# Designing a minibinder against a Bradyrhizobium CSD domain-containing protein

The target is a CSD domain-containing protein from Bradyrhizobium.

Target sequence: MSWGKLARWNAEKAFGFVEFDYPPGEDVFCHAAVLQRAGIEPRVGTHLEFEVEEKNGKPRVRWAKRLKTWKDPVETEDTADQMVKLTGSIAHLNEEKGFLFVSRDDQPGVRVYCKYSVLRRAGVPAEVGQRVVFEIGERGGRPCVVAIEVAPRLT

Starting binder: RTFRELFAEFLERNPGFSPELARVFESVFAAYLEEIGDEDDIDDDHFEDMLQEIYQRTGDVRAADLFADFWDVWKKARQ

Predicted starting complex, target first:
């Protein structure tokens, strides 16, 4: 019995490779049919419990099951179900390392984690002090920004 | 190279690093290593989770920045 993650995926050719978390080993070939039978969407980074079999002298994934981790909250529930819009500003920004923290106007001194990719995808200027409207979701039991936009200037 | 070896070197380069913060880094990293089982399997998704836990424990964004600096050292050592 092995654990790992989908490390590479070729959607055109319908195969990829699973990297071992445990036990140590070389990446193992995984055909799309294995993931389809398990109801797993093939996304790089998906954590798997799996078994390796040998076919024609080569290892391959026999079956896989999605492994729930602290970083994989319930993915079938969209964060859009929590439509709480908050106002604040970018309080701390680390562009080099790809993260930032947003302040909350309703809880001064509280900072909410935000991946830089969320900010970039939304087209929000990456500047400390930038006023924003945002929504909070959860990741691993911790609040994080899941949607963000530039705050409109009224009046 | 192990977490302990790399972190010891990191602390030497950052002598203003508080003993309390060092214990937080060690505690968080050890917890993730125990669950994952192999230091080579700790990846960028784990980095994000550890960074948030460090911020949660300290309330200090500078601690998150320092952990990100250590993570860069960690990743380079694993190349």
């Amino acid at each position: 019995m092995s654990w790992g993650k989908l490390a590479r995926w070729n959607a055109e050719k319908a195969f990829g490779f699973v990297e071992f978390d445990y036990p140590p080993g070389e990446d193992v070939f995984c055909h799309a049919a294995v993931l389809q039978r398990a109801g797993i969407e093939p996304r790089v980074g998906t954590h798997l419990e799996f078994e390796v079999e040998e076919k024609n002298g080569k290892p391959r994934v026999r079956w896989a099951k999605r492994l729930k981790t602290w970083k994989d909250p319930v993915e079938t529930e969209d964060t859009a179900d929590q439509m709480v819009k908050l106002t604040g500003s970018i309080a701390h920004l680390n562009e080099e390392k790809g993260f930032l923290f947003v302040s909350r106007d309703d809880q001064p001194g509280v900072r909410v984690y935000c991946k830089y990719s969320v900010l970039r995808r939304a087209g929000v200027p990456a500047e400390v002090g930038q006023r924003v409207v945002f929504e909070i979701g959860e990741r691993g039991g911790r609040p994080c920004v899941v949607a963000i936009e530039v705050a409109p200037r009224l009046t | 190279r192990t977490f302990r070896e790399l972190f010891a070197e990191f602390l030497e380069r950052n002598p203003g690093f508080s003993p309390e913060l060092a214990r937080v880094f060690e505690s968080v990293f050890a917890a993730y290593l125990e669950e994952i089982g192999d230091e080579d399997d700790i990846d960028d998704d784990h980095f994000e989770d550890m960074l948030q836990e460090i911020y949660q424990r300290t309330g200090d964004v500078r601690a998150a920045d320092l952990f990100a600096d250590f993570w860069d050292v960690w990743k380079k050592a694993r190349q």

All structures and binding outcomes here are computed predictions, and none has been tested by experiment.

## Helix 3 and its helix 2 neighbors

Trial 1. What does D49L/E53D, in binder helix 3, do to the starting design?

Prediction: The pair is computed to be favorable and becomes the baseline. Binder D49 forms a salt bridge with target R139, whereas L49 lies against target W70, G140 and R142. The shorter D53 keeps the salt bridge to target R142. New nonpolar contact may outweigh the lost polar interactions, which include hydrogen bonds from binder D45 and Q56, but neither mutation is tested alone.

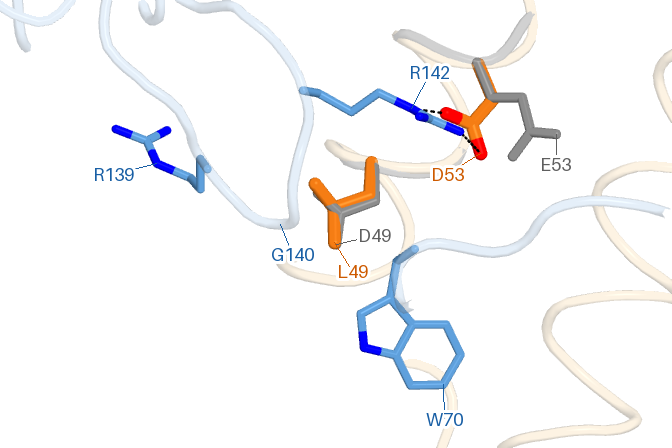
D49L/E53D, with old side chains in gray, new ones in orange, and target W70, R139, G140 and R142 in blue. The close-ups each come from a single predicted structure, whose polar contacts are dashed; some don't hold up in repeat predictions, and the text doesn't count them.

Trial 2. How does R57W, an aromatic substitution in helix 3, fare?

Prediction: It comes out about level, so the baseline stands. Binder R57 only grazes target L67, while tryptophan reaches target W3 and D21. Extra contact here brings no predicted gain.

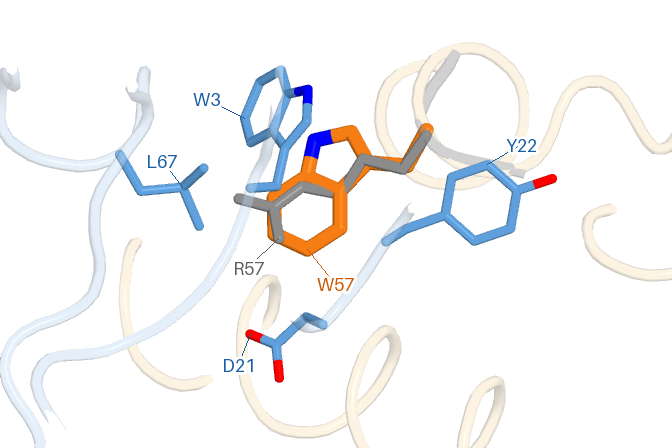
R57W with target W3, D21, Y22 and L67.

Trial 3. What follows from I36F/Q52K, spanning helices 2 and 3?

Prediction: The variant falls far behind and is dropped. In the baseline, binder I36 rests on target W70, and Q52 on target Y113 and R142. The variant cannot be placed reliably. Lysine may be repelled by target R142, though the bulkier phenylalanine could also be responsible.

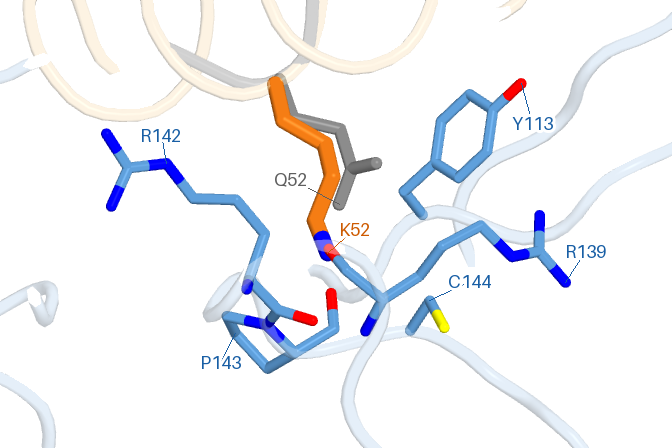
Q52K amid target Y113, R139, R142, P143 and C144.

Trial 4. What happens when R23A trims a helix 2 side chain?

Prediction: The mutation is computed to be neutral and is not kept. Binder R23 just brushes target M1 and alanine makes no lasting contact, so there seems little to lose.

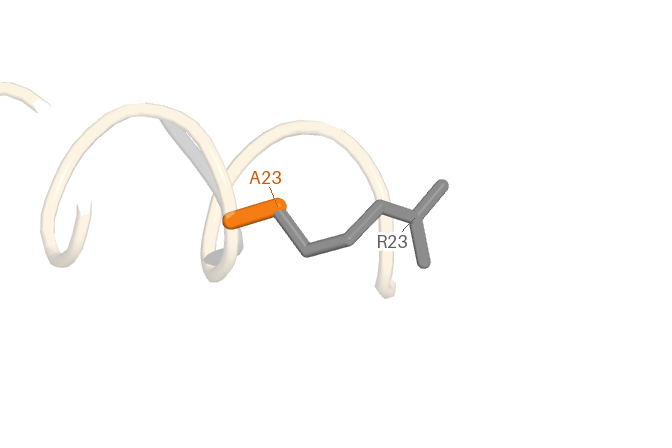
R23A, with no target residue near enough to draw.

Trial 5. How does L51I/D53E, in helix 3, compare with the baseline?

Prediction: It comes out behind and is set aside. Binder L51 nestles among target F99, F101 and Y113, but isoleucine reaches only F99. Either acid at binder position 53 pairs with target R142. Elsewhere, binder D69 loses its salt bridge to target K97, while binder E20 and R23 gain contacts. Isoleucine's branching near the backbone may fit the aromatic patch less well, although D53E could contribute.

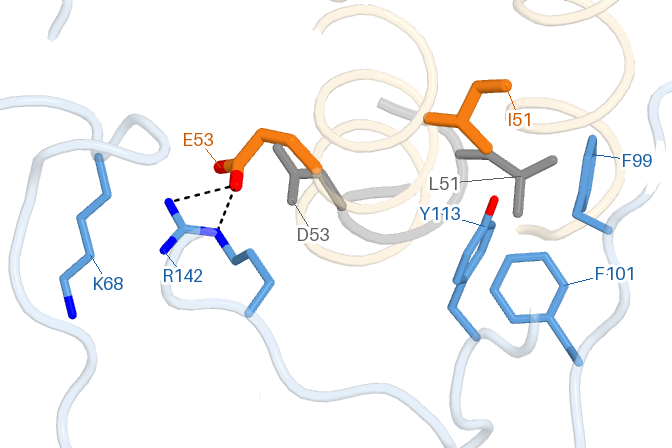
L51I/D53E with target K68, F99, F101, Y113 and R142.

## Helix 4 and the surrounding contacts

Trial 6. What is the effect of replacing acids in helices 3 and 4 with D53N/D65K?

Prediction: The pair is computed to be strongly unfavorable, and the baseline holds. Binder D53 pairs with target R142, and D65 hydrogen-bonds to target H92 and N94. The variant has no dependable binding geometry. Neutralizing one acid or reversing the other's charge could each account for this.

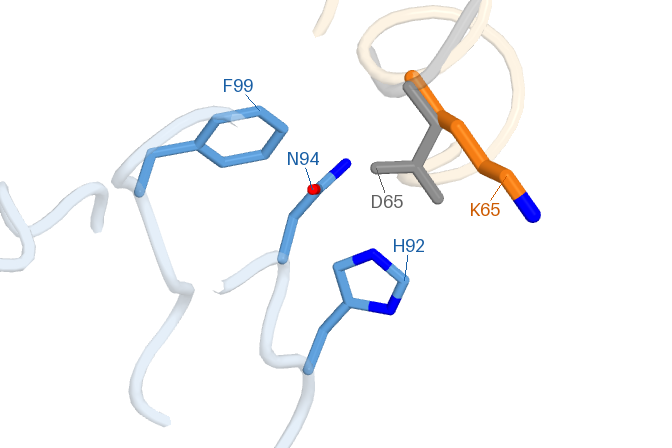
D65K beside target H92, N94 and F99.

Trial 7. What does D65T do by itself?

Prediction: It lands far behind, so aspartate stays. No reliable arrangement on the target emerges, and here a single mutation is responsible. Threonine is polar but uncharged and branched, and probably cannot reproduce the carboxylate's hydrogen bonds to target H92 and N94. The same reasoning fits lysine.

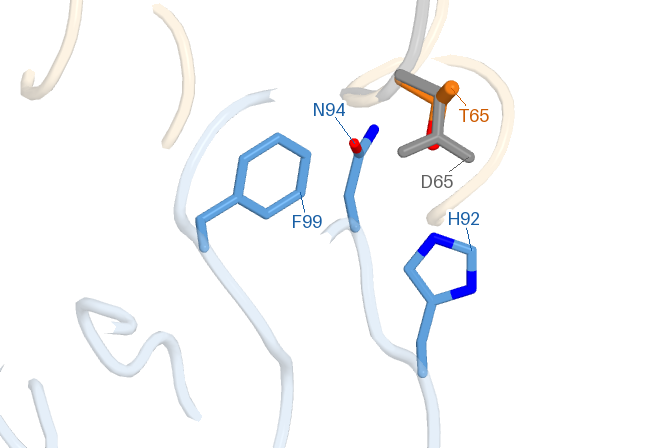
D65T beside target H92, N94 and F99.

Trial 8. Where does E35D/D53P, in helices 2 and 3, leave the design?

Prediction: It comes out behind and is not adopted. Baseline E35 touches target W70 and pairs with target K71, while D53 pairs with target R142. The variant's placement is uncertain. Proline removes a charge and may distort helix 3, but the shorter acid at position 35 could matter too.

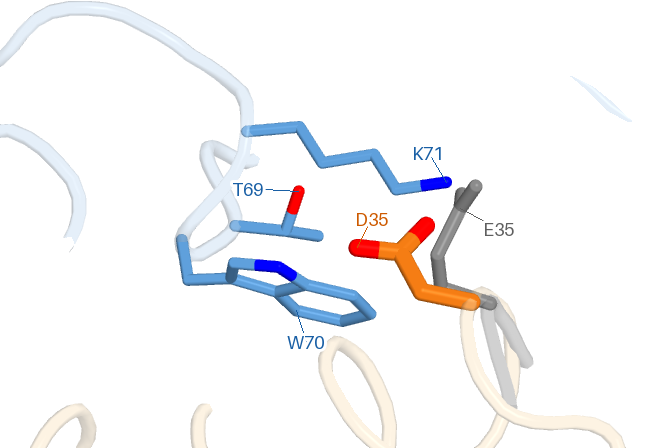
E35D near target T69, W70 and K71.

Trial 9. How does the design respond to R23M/A68E, in helices 2 and 4?

Prediction: The pair is computed to be highly unfavorable and is discarded. Binder R23 hardly meets target M1, whereas A68 sits against target K97. The variant finds no convincing fit. Since position 23 tolerates alanine, A68E is the likelier cause: glutamate may be too large here, despite the nearby positive charge.

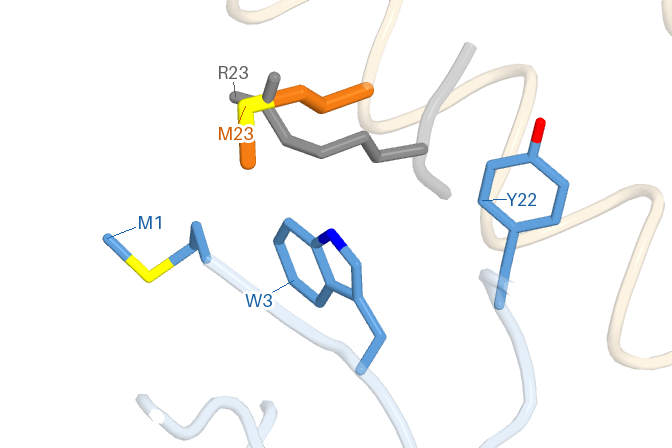
R23M near target M1, W3 and Y22.

Trial 10. What comes of placing serines in helix 4 with A64S/D69S?

Prediction: The variant comes out behind, leaving the baseline unchanged. Binder A64 contacts target F99 and F101, but S64 keeps only F101. Binder D69 forms a salt bridge with target K97, which S69 scarcely reaches. A hydroxyl on a nonpolar patch, the lost charge pair, or both may outweigh contacts gained elsewhere.

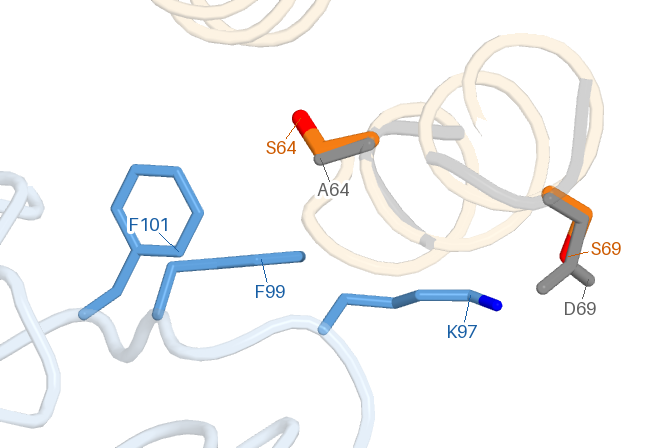
A64S/D69S with target K97, F99 and F101.

## The target-facing sides of helices 2 and 3

Trial 11. What does Q52E, turning a helix 3 amide into an acid, do?

Prediction: It is computed to be unfavorable, so glutamine remains. Binder Q52 lies against target Y113 and R142, and the variant has no well-defined placement. Although an arginine is close, partly burying a charge may be costly, which would also fit the Q52K variant.

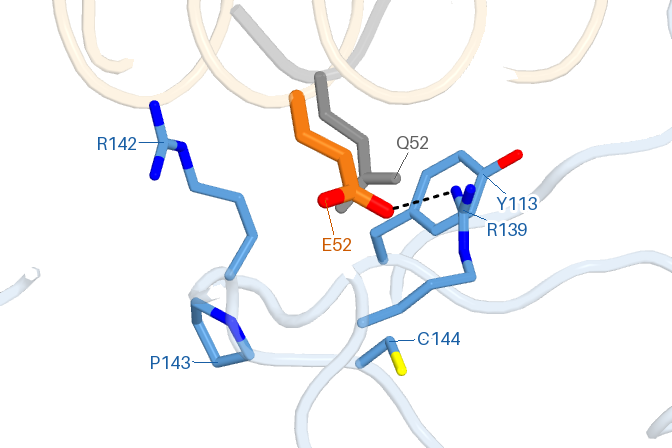
Q52E amid target Y113, R139, R142, P143 and C144.

Trial 12. How does removing a helix 2 hydroxyl with S27A play out?

Prediction: It roughly ties with the baseline and is not retained. Binder S27 skims target L67, while alanine settles against target W3 and L67. As with R57W, added contact around target W3 makes little predicted difference.

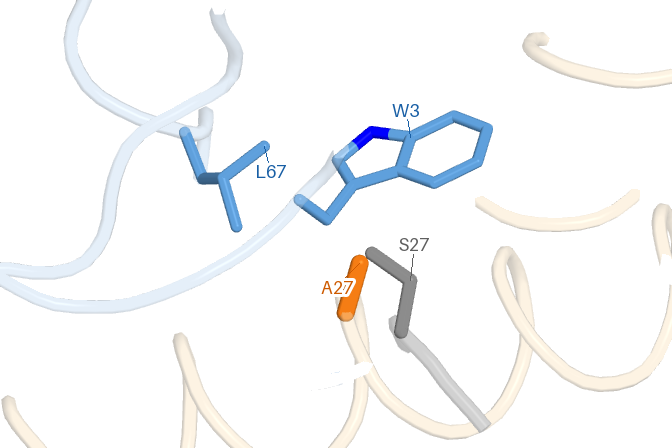
S27A with target W3 and L67.

Trial 13. What results from E35R, a charge reversal in helix 2?

Prediction: It comes out ahead and becomes the baseline. Binder E35 contacts target W70 and forms a salt bridge with target K71. Arginine gives these up and only brushes target W3, and the binder shifts on the target. The local contacts do not explain the gain.

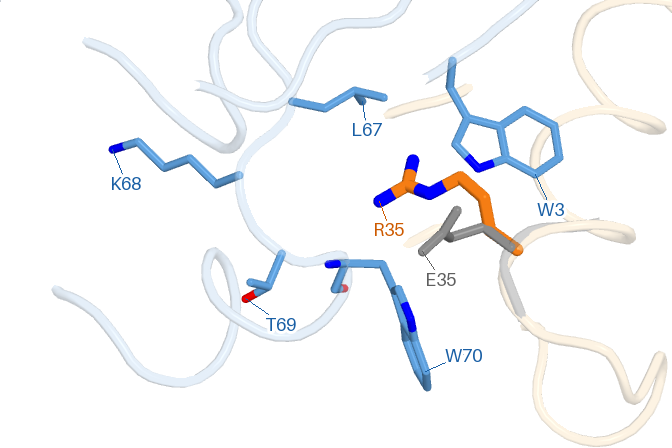
E35R with target W3, L67, K68, T69 and W70.

Trial 14. How does Q52I, a nonpolar substitution in helix 3, fare?

Prediction: The mutation is computed to be favorable and is carried forward. Isoleucine touches target Y113 and R142, as glutamine does. Binder E48 gains a hydrogen bond to target Y113 and trades packing against target K115 for R139, while binder Y32 meets target W70. A hydrocarbon side chain plausibly suits the tyrosine ring and arginine stem better than an amide or either charge.

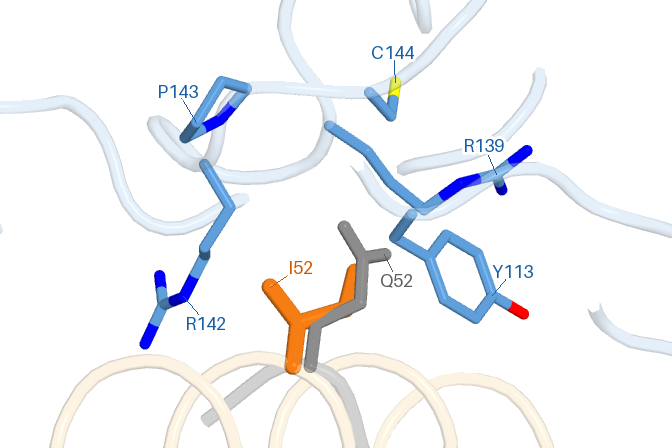
Q52I amid target Y113, R139, R142, P143 and C144.

Trial 15. What is the effect of S27P/D43E, in helix 2 and a loop?

Prediction: The pair falls behind and is dropped. Binder S27 grazes target Y22, whereas proline rests on target W3. Neither acid at position 43 makes steady contact. The binder shifts, and its Y32 leaves target W70. Since alanine is tolerated at position 27, proline's strain on the helix is a plausible but unproven cause.

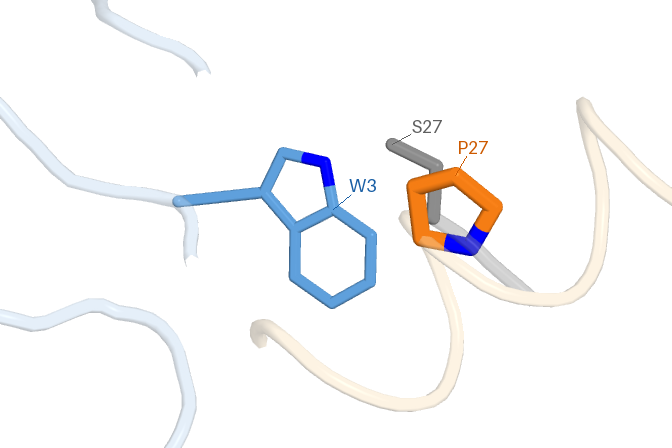
S27P beside target W3.

Trial 16. Where does I36V/Q56M, in helices 2 and 3, stand against the baseline?

Prediction: It comes out ahead, and both mutations are kept. Binder V36 loses the contact I36 makes with target W70. Binder Q56 hardly reaches target P143, but methionine lies along both R142 and P143. The binder repositions, with its E48 packing against target K115 and its R57 pairing with target E49. Methionine's flexible, nonpolar chain may drive the gain, though its effect is not isolated.

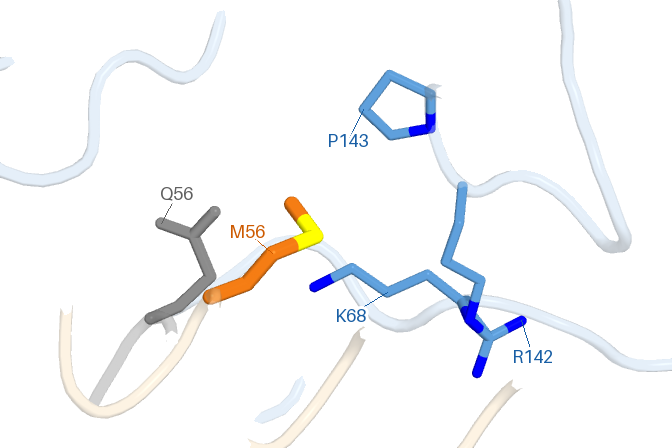
Q56M with target K68, R142 and P143.

Trial 17. What does Y32H/E34R do in helix 2?

Prediction: The pair is computed to be about neutral, so the baseline stays. Histidine preserves the tyrosine's hydrogen bond to target R142, and neither residue at position 34 engages the target steadily. The binder shifts, losing salt bridges to target K115 and E49 while its V61 gains contact with target R111.

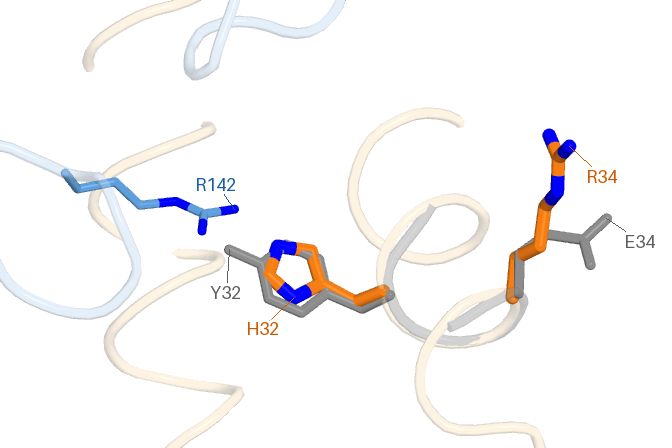
Y32H/E34R with target R142.

## The whole interface

The best design comes from trial 16. It carries E35R/I36V/D49L/Q52I/E53D/Q56M and comes out far ahead of the start in the prediction, with a confidently modelled interface.

Final binder: RTFRELFAEFLERNPGFSPELARVFESVFAAYLERVGDEDDIDDDHFELMLIDIYMRTGDVRAADLFADFWDVWKKARQ

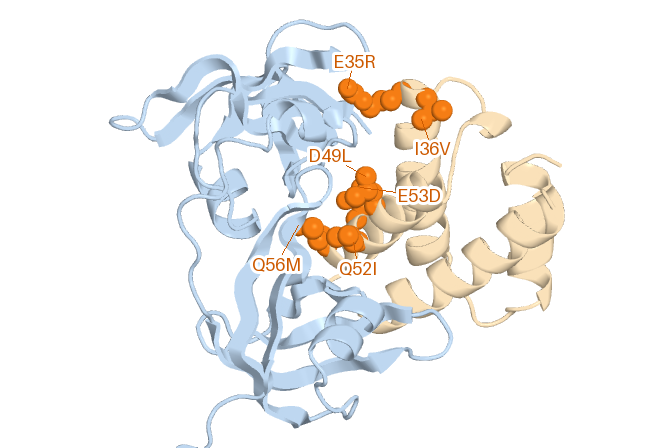
The final complex, with the target in pale blue, the binder in pale orange and side chains that differ from the start as orange spheres.

The predictions favor a binder whose helices 3 and 4 cover target F99, F101 and Y113 with largely nonpolar side chains: leucine at 51, tyrosine at 55, valine at 61 and a small alanine at 64. Binder I52 extends this surface to target R142. Nonpolar L49 and M56 also appear suitable, though each arrives with a second mutation.

Around this core, the favored design places acids: binder D45 and E48 at target R139, E48 also at target K115, D53 at target R142, and D69 at target K97. Binder D65, facing target H92 and N94, has the clearest support. Arginine is favored over glutamate at binder position 35, for reasons that remain unclear.

The predictions argue against replacing binder D65 or putting a charge at 52. Paired mutations also cast doubt on glutamate at 68, isoleucine at 51, serines at 64 and 69, and prolines within helices. Simply adding contact near target W3 brings no computed benefit.